# Side-chain swaps in a minibinder against CinA

The starting design was a 79-residue minibinder that laid its fifth strand alongside a strand of the target, damage-inducible protein CinA from Micrococcaceae. All structures and effects on binding described here were computational predictions, not measurements.

Target sequence: MRDATTLVRGLGRAGLSIATGESLTAGLVASRIADVPGASAVLQGGVVAYQVSVKRDVLGVDAGLLERHGPVHPEVAEQMAVGAARACGARIGVSTTGVAGPEPHGGHPAGTVYIGWAVLNEAGSEIQAQGHELLQLEGDRAAVRNATVDAVLAQGERILAAS

Starting design: SPALRAFLGRLAEFIAAFLDRYATEVSDPEFRRIDDNRFVFTAFIRDKAGRHSLLVIRGDLAANTMSSWRRLLTPEELQ

Modelled complex:
Amino acid sequence: MRDATTLVRGLGRAGLSIATGESLTAGLVASRIADVPGASAVLQGGVVAYQVSVKRDVLGVDAGLLERHGPVHPEVAEQMAVGAARACGARIGVSTTGVAGPEPHGGHPAGTVYIGWAVLNEAGSEIQAQGHELLQLEGDRAAVRNATVDAVLAQGERILAAS
Amino acid sequence: SPALRAFLGRLAEFIAAFLDRYATEVSDPEFRRIDDNRFVFTAFIRDKAGRHSLLVIRGDLAANTMSSWRRLLTPEELQ
């Protein structure tokens, strides 16, 4: 499992903050970041958006998008990331949405996960960069959730390397 | 190999679905193999709101992952 030391140190050096919008991981991403001494300088907070209504009403994910495609979708992941950054006042938002299992959901097999990310300008008014990643993960519910956290931390490091 | 061909088929579908979802115009598309497992697609796109972005899509056969990254072009890049 990936620890968040590299991410926390990199964010600190860059003067950047991060927030999480988490569905299937239910706070594990934020928790893994918070494990690192010094995380309080970079972790703004997060929203556990476990239900569709929280994705819509707290993170601002488009209602039509959720109706047409459900919560496991690349655009949903991207909007959750933007919403988390805006709700928490962070420069970077990251998000998780997917099927931890053991049962499939919404036509998606267990292990199907999207992670999303966004970088906002200093004022929070413009999306400077954004993206998503599709994961097709193996293992039980815990393995899928933990591998999703690892992927989010790795993506955070890639954001820093690209800036 | 059969695994590589299957992955590349899925990556092509991922790229096509992304472009259909996010782009009204695509210019300078380029596809490159970085190493045995890693592939990169780049393009400049115009989104449905008329904004111009650099798009990078990556595939990793070993990790079985596909990702997208995009950023707005600066005014200098547009000139």

Binder Met66, Ser68, Arg70 and Leu72 formed backbone hydrogen bonds with target Leu134, His132, Gln130 and Gln128, respectively. Along this strand, binder Trp69 rested against target Trp117, and binder Arg70 formed a salt bridge with target Glu78. From the binder's first helix, Phe14 and Phe18 met target His132, while Arg21 and Tyr22 lay against target Glu75.

## 1. Trp69→Asp

The Trp69→Asp swap, in the binder's pairing strand, was superior to the starting design by the score. Tryptophan had only packed against target Trp117, whereas aspartate kept that contact and added a hydrogen bond. A carboxylate can accept a hydrogen bond from an indole NH, and the site may have suited an acidic group better than a bulky ring. Asp69 was carried forward.

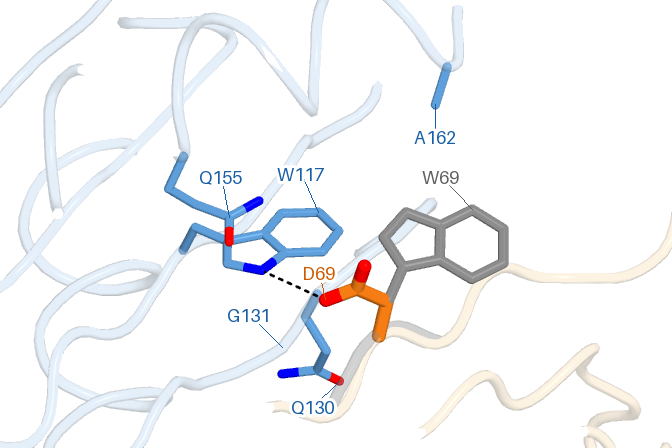
Trp69→Asp near target Trp117, Gln130 and Gln155, with the old side chain in gray, the new one in orange and target residues in blue. The close-ups each come from a single predicted structure, whose polar contacts are dashed; the text follows the consensus of the predictions, so the two can differ.

## 2. Ser68→His

With Ser68→His, the variant was far inferior by the score to the best design so far. The backbone bond to target His132 survived, but serine's additional hydrogen bond to that residue gave way to packing, and binder Tyr22 gained a hydrogen bond to target Glu75. The imidazole ring may have been too large for this spot on the paired strands.

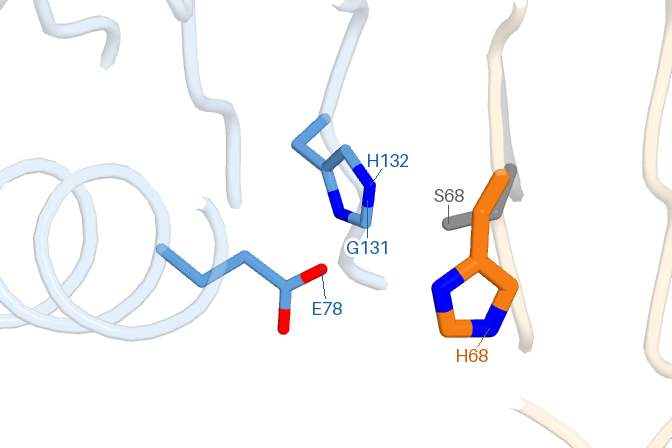
Ser68→His with target Glu78, Gly131 and His132.

## 3. Asp69→Phe

Asp69→Phe proved inferior by the score. Phenylalanine still leaned on target Trp117 but could not hydrogen-bond to it, although binder Ser68 gained a bond to the backbone of target His132. As with the original tryptophan, an aromatic ring seemed to suit this position less well than aspartate.

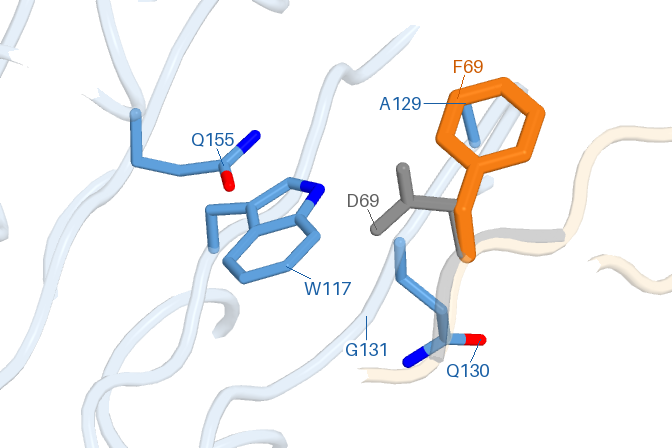
Asp69→Phe beside target Trp117, Ala129 and Gln155.

## 4. Phe14→Met

Phe14→Met, in the binder's first helix, left the score about unchanged. Methionine took over the packing against target His132. Binder Phe18 lost its contact with that histidine and Ser68 lost a hydrogen bond to it, while Tyr22 gained one to target Glu75. A flexible hydrophobic chain could apparently stand in for the ring, but Phe14 was retained.

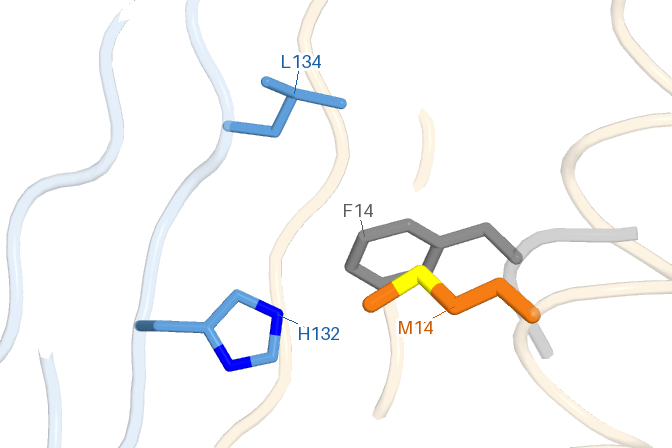
Phe14→Met with target His132 and Leu134.

## 5. Arg21→Gln

The Arg21→Gln variant scored about level with the best design so far. On the binder's helix, arginine had packed against target Glu75 and formed a salt bridge with it, and glutamine offered a hydrogen bond instead. Binder Ser68 also traded a hydrogen bond to target His132 for packing. A positive charge seemed dispensable here, though the swap was not kept.

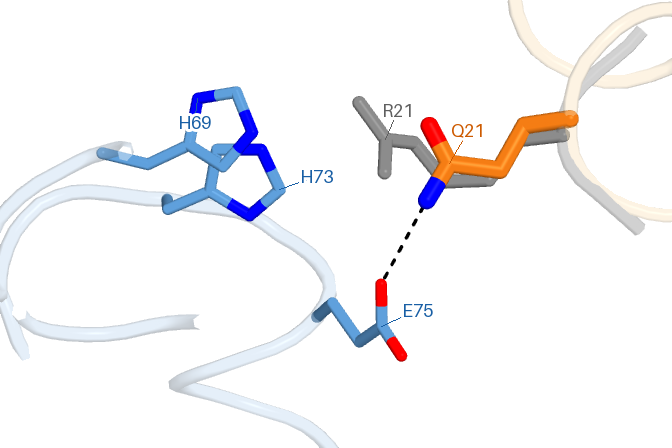
Arg21→Gln near target His69, His73 and Glu75.

## 6. Arg70→Lys

Arg70→Lys, in the pairing strand, gave a variant far inferior by the score. Lysine preserved the contacts with target Gln130 but lost the salt bridge to target Glu78, and a new bond from binder Ser68 to the target His132 backbone did not compensate. Since both side chains are positive, arginine's longer reach and broad guanidinium group probably made the difference.

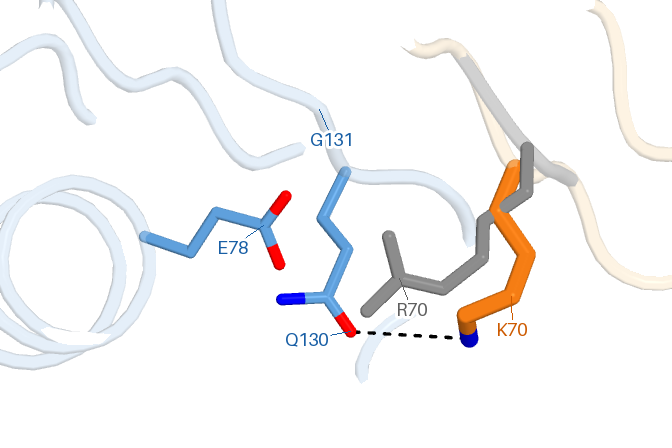
Arg70→Lys with target Glu78, Gln130 and Gly131.

## 7. Asp69→Glu

After Asp69→Glu, the score stayed essentially where it was. Glutamate touched target Trp117 without hydrogen-bonding to it, and binder Leu72 lost its packing against target Gln128. This suggested that the acidic or polar character of position 69 mattered more than the particular hydrogen bond. Asp69 remained in place.

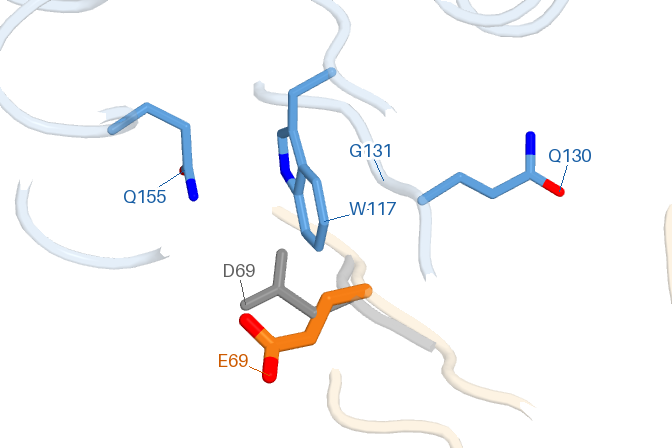
Asp69→Glu beside target Trp117, Gln130 and Gln155.

## 8. Asp69→Ile

The Asp69→Ile swap was far inferior by the score. Isoleucine kept contact with target Trp117 and lost the hydrogen bond, but glutamate had done the same at no clear cost. The likelier cause was the replacement of a carboxylate with a nonpolar group, perhaps aggravated by branching close to the backbone.

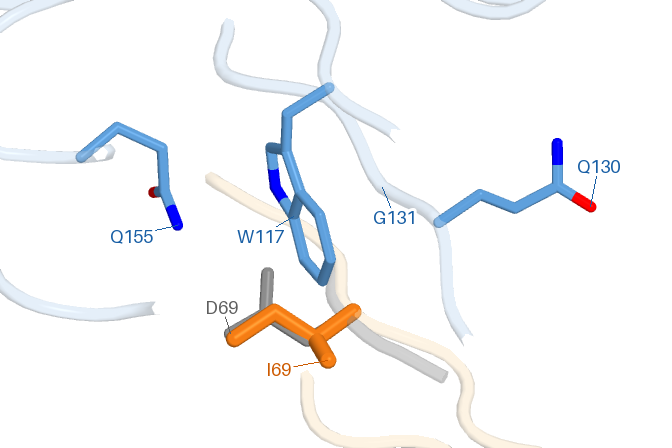
Asp69→Ile with target Trp117, Gly131 and Gln155.

## 9. Ser67→Gln

Ser67→Gln made the design inferior by the score. Both side chains lay against target Glu133, but farther along the binder's strand Leu72 no longer packed against target Gln128. That contact had also disappeared without penalty in the Asp69→Glu variant, so the contacts did not explain the decline.

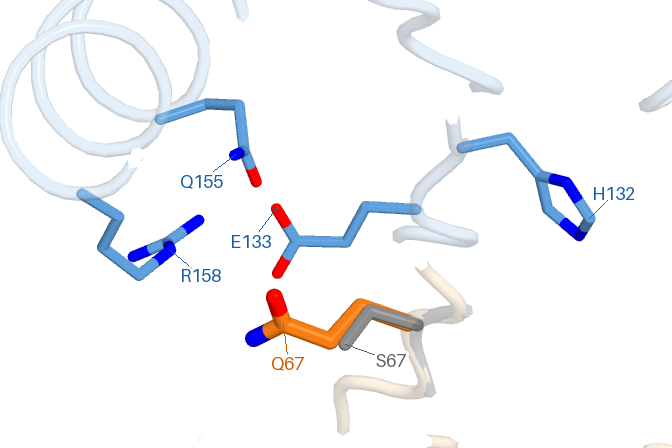
Ser67→Gln near target His132, Glu133, Gln155 and Arg158.

## 10. Arg70→Pro

With Arg70→Pro, the variant was far inferior by the score. It could not be placed reliably on the target, so its contacts were unknown. Proline lacks the backbone NH used in strand pairing and cannot form a salt bridge, so it probably undermined the links that arginine had made to both target Gln130 and Glu78.

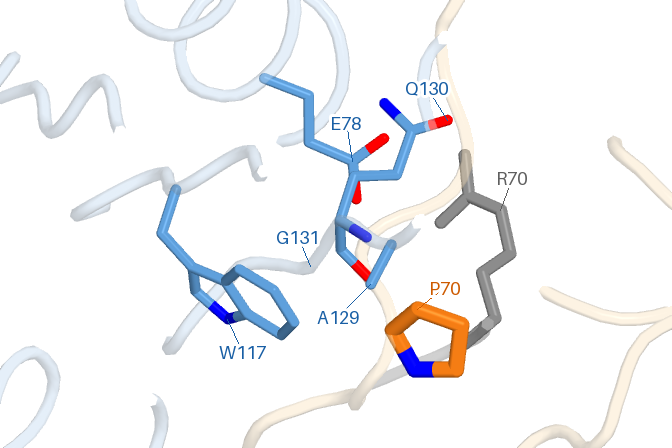
Arg70→Pro, overlaid on the earlier design's pose, with target Glu78, Trp117 and Gln130.

## 11. Ala23→Val

Ala23→Val, in a binder loop, was superior by the score to the best design so far. Neither residue made a lasting contact with the target, so the interface offered no explanation. Valine may have steadied the binder's own fold next to Arg21 and Tyr22, but this was conjecture. Val23 was carried forward together with Asp69.

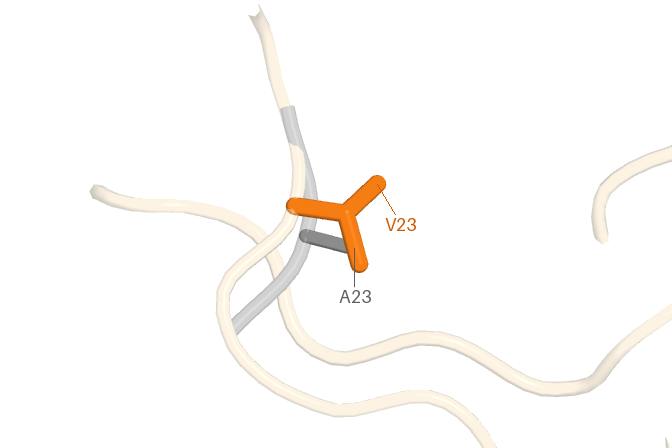
Ala23→Val, with no target residue near enough to be drawn.

## 12. Phe18→Tyr

The Phe18→Tyr variant was far inferior by the score. Either ring reached from the binder's helix to target His132, and the contacts showed no reason for so large a drop. Tyrosine differs only by a hydroxyl, which may have been crowded or shielded from water without a hydrogen-bond partner.

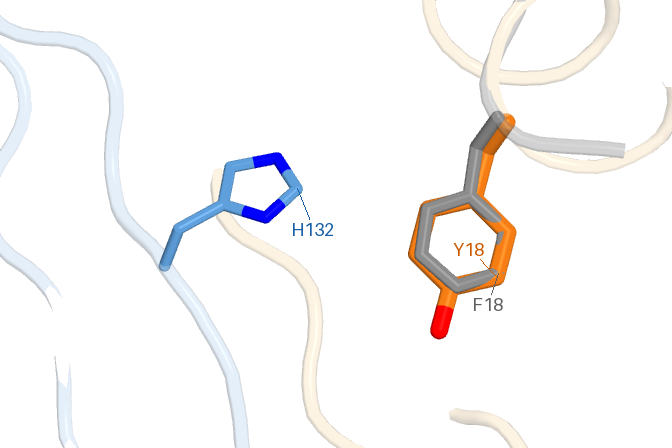
Phe18→Tyr beside target His132.

## 13. Arg70→Phe

Arg70→Phe was far inferior to the best design so far by the score. No dependable arrangement of the complex emerged. Unlike proline, phenylalanine has a backbone able to pair with target Gln130, so the result pointed to the side chain, which had no means of replacing the salt bridge to target Glu78.

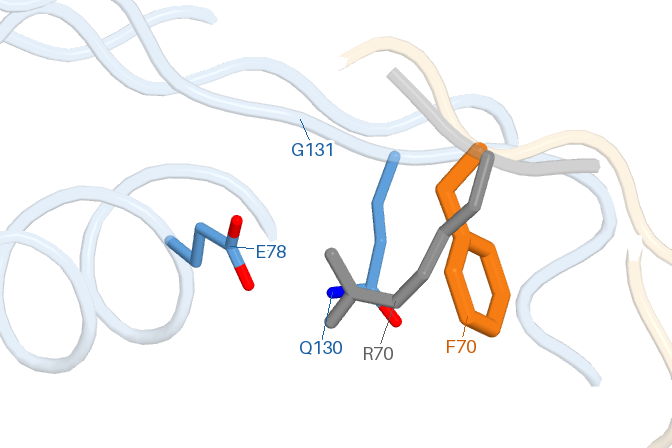
Arg70→Phe, superimposed on the earlier design's pose, with target Glu78, Gln130 and Gly131.

## 14. Arg70→Tyr

The Arg70→Tyr swap yielded a far inferior score. Tyrosine maintained the contacts with target Gln130, packed against target Glu78 and Gly131, and hydrogen-bonded to Glu78, while binder Asp69 lost its bond to target Trp117. Despite this close engagement, a neutral hydroxyl appeared to be a poor substitute for arginine's charge pairing.

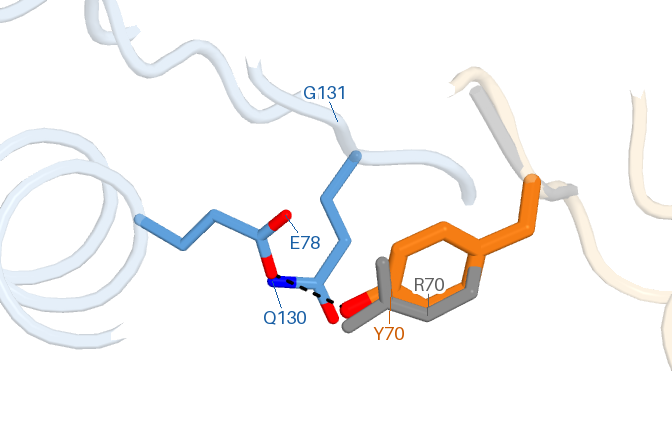
Arg70→Tyr near target Glu78, Gln130 and Gly131.

## 15. Phe18→Leu

Phe18→Leu made little difference to the score. Leucine only grazed target His132, where phenylalanine had packed, and the hydrogen bond from binder Asp69 to target Trp117 was lost. Set beside the tyrosine result, this suggested that position 18 needed a nonpolar side chain more than an aromatic one. Phe18 was kept.

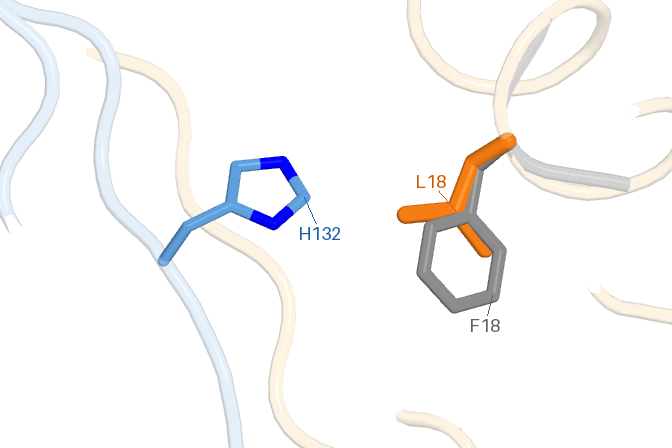
Phe18→Leu with target His132.

## 16. Arg21→Tyr

With Arg21→Tyr, the variant was comparable by the score to the best design so far. Tyrosine retained the contact with target His73 and replaced the salt bridge to target Glu75 with packing, while binder Tyr22 gained a hydrogen bond to that glutamate. As with glutamine, other contacts seemed able to replace the charge pair. The swap was not adopted.

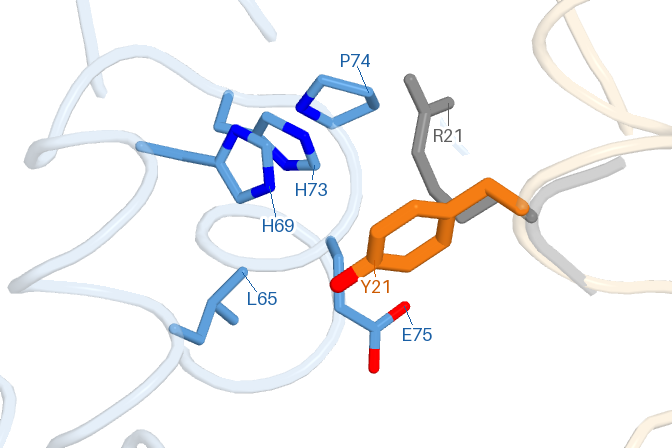
Arg21→Tyr near target His73, Pro74 and Glu75.

## 17. Arg70→Ala

Arg70→Ala left the design far inferior by the score. Alanine held the backbone bond to target Gln130 but lost the other contacts with it, along with the salt bridge to target Glu78. Binder Asp69 lost its hydrogen bond to target Trp117, and binder Ser68 gained one to the target His132 backbone. Strand pairing alone was apparently insufficient at this position.

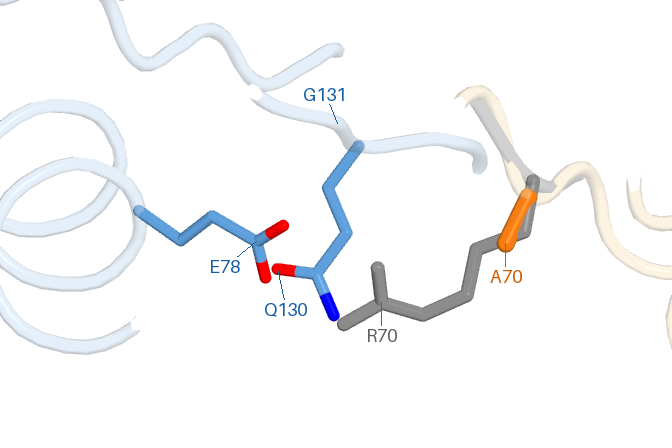
Arg70→Ala beside target Glu78, Gln130 and Gly131.

## The final design and what the target favored

The best design overall combined Trp69→Asp and Ala23→Val. It was far superior to the starting design by the score, and its interface was predicted with confidence.

Final design: SPALRAFLGRLAEFIAAFLDRYVTEVSDPEFRRIDDNRFVFTAFIRDKAGRHSLLVIRGDLAANTMSSDRRLLTPEELQ

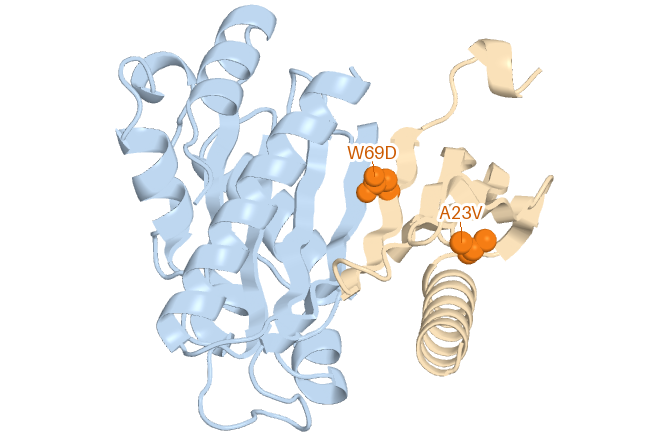
The whole final complex, with the target in pale blue, the binder in pale orange and the changed side chains, Asp69 and Val23, as orange spheres.

The predictions favored a binder strand paired with the target from Gln128 to Leu134, supported by a helix lying against target His132 and Glu75. Above all, they favored arginine at binder position 70, where it bridged to target Glu78. Every replacement tried there, even lysine, was far inferior. At position 69, facing target Trp117, they preferred aspartate or glutamate to aromatic or branched nonpolar side chains. Serine was preferred to the larger residue tried at each of positions 67 and 68, and valine to alanine at loop position 23, although it had no steady target contact.

On the binder's helix, the predictions accepted phenylalanine or methionine at position 14, phenylalanine or leucine at 18, and arginine, glutamine or tyrosine at 21. For predicted binding, the changes most worth avoiding were a tyrosine at 18, a histidine at 68, an isoleucine at 69 and the loss of Arg70.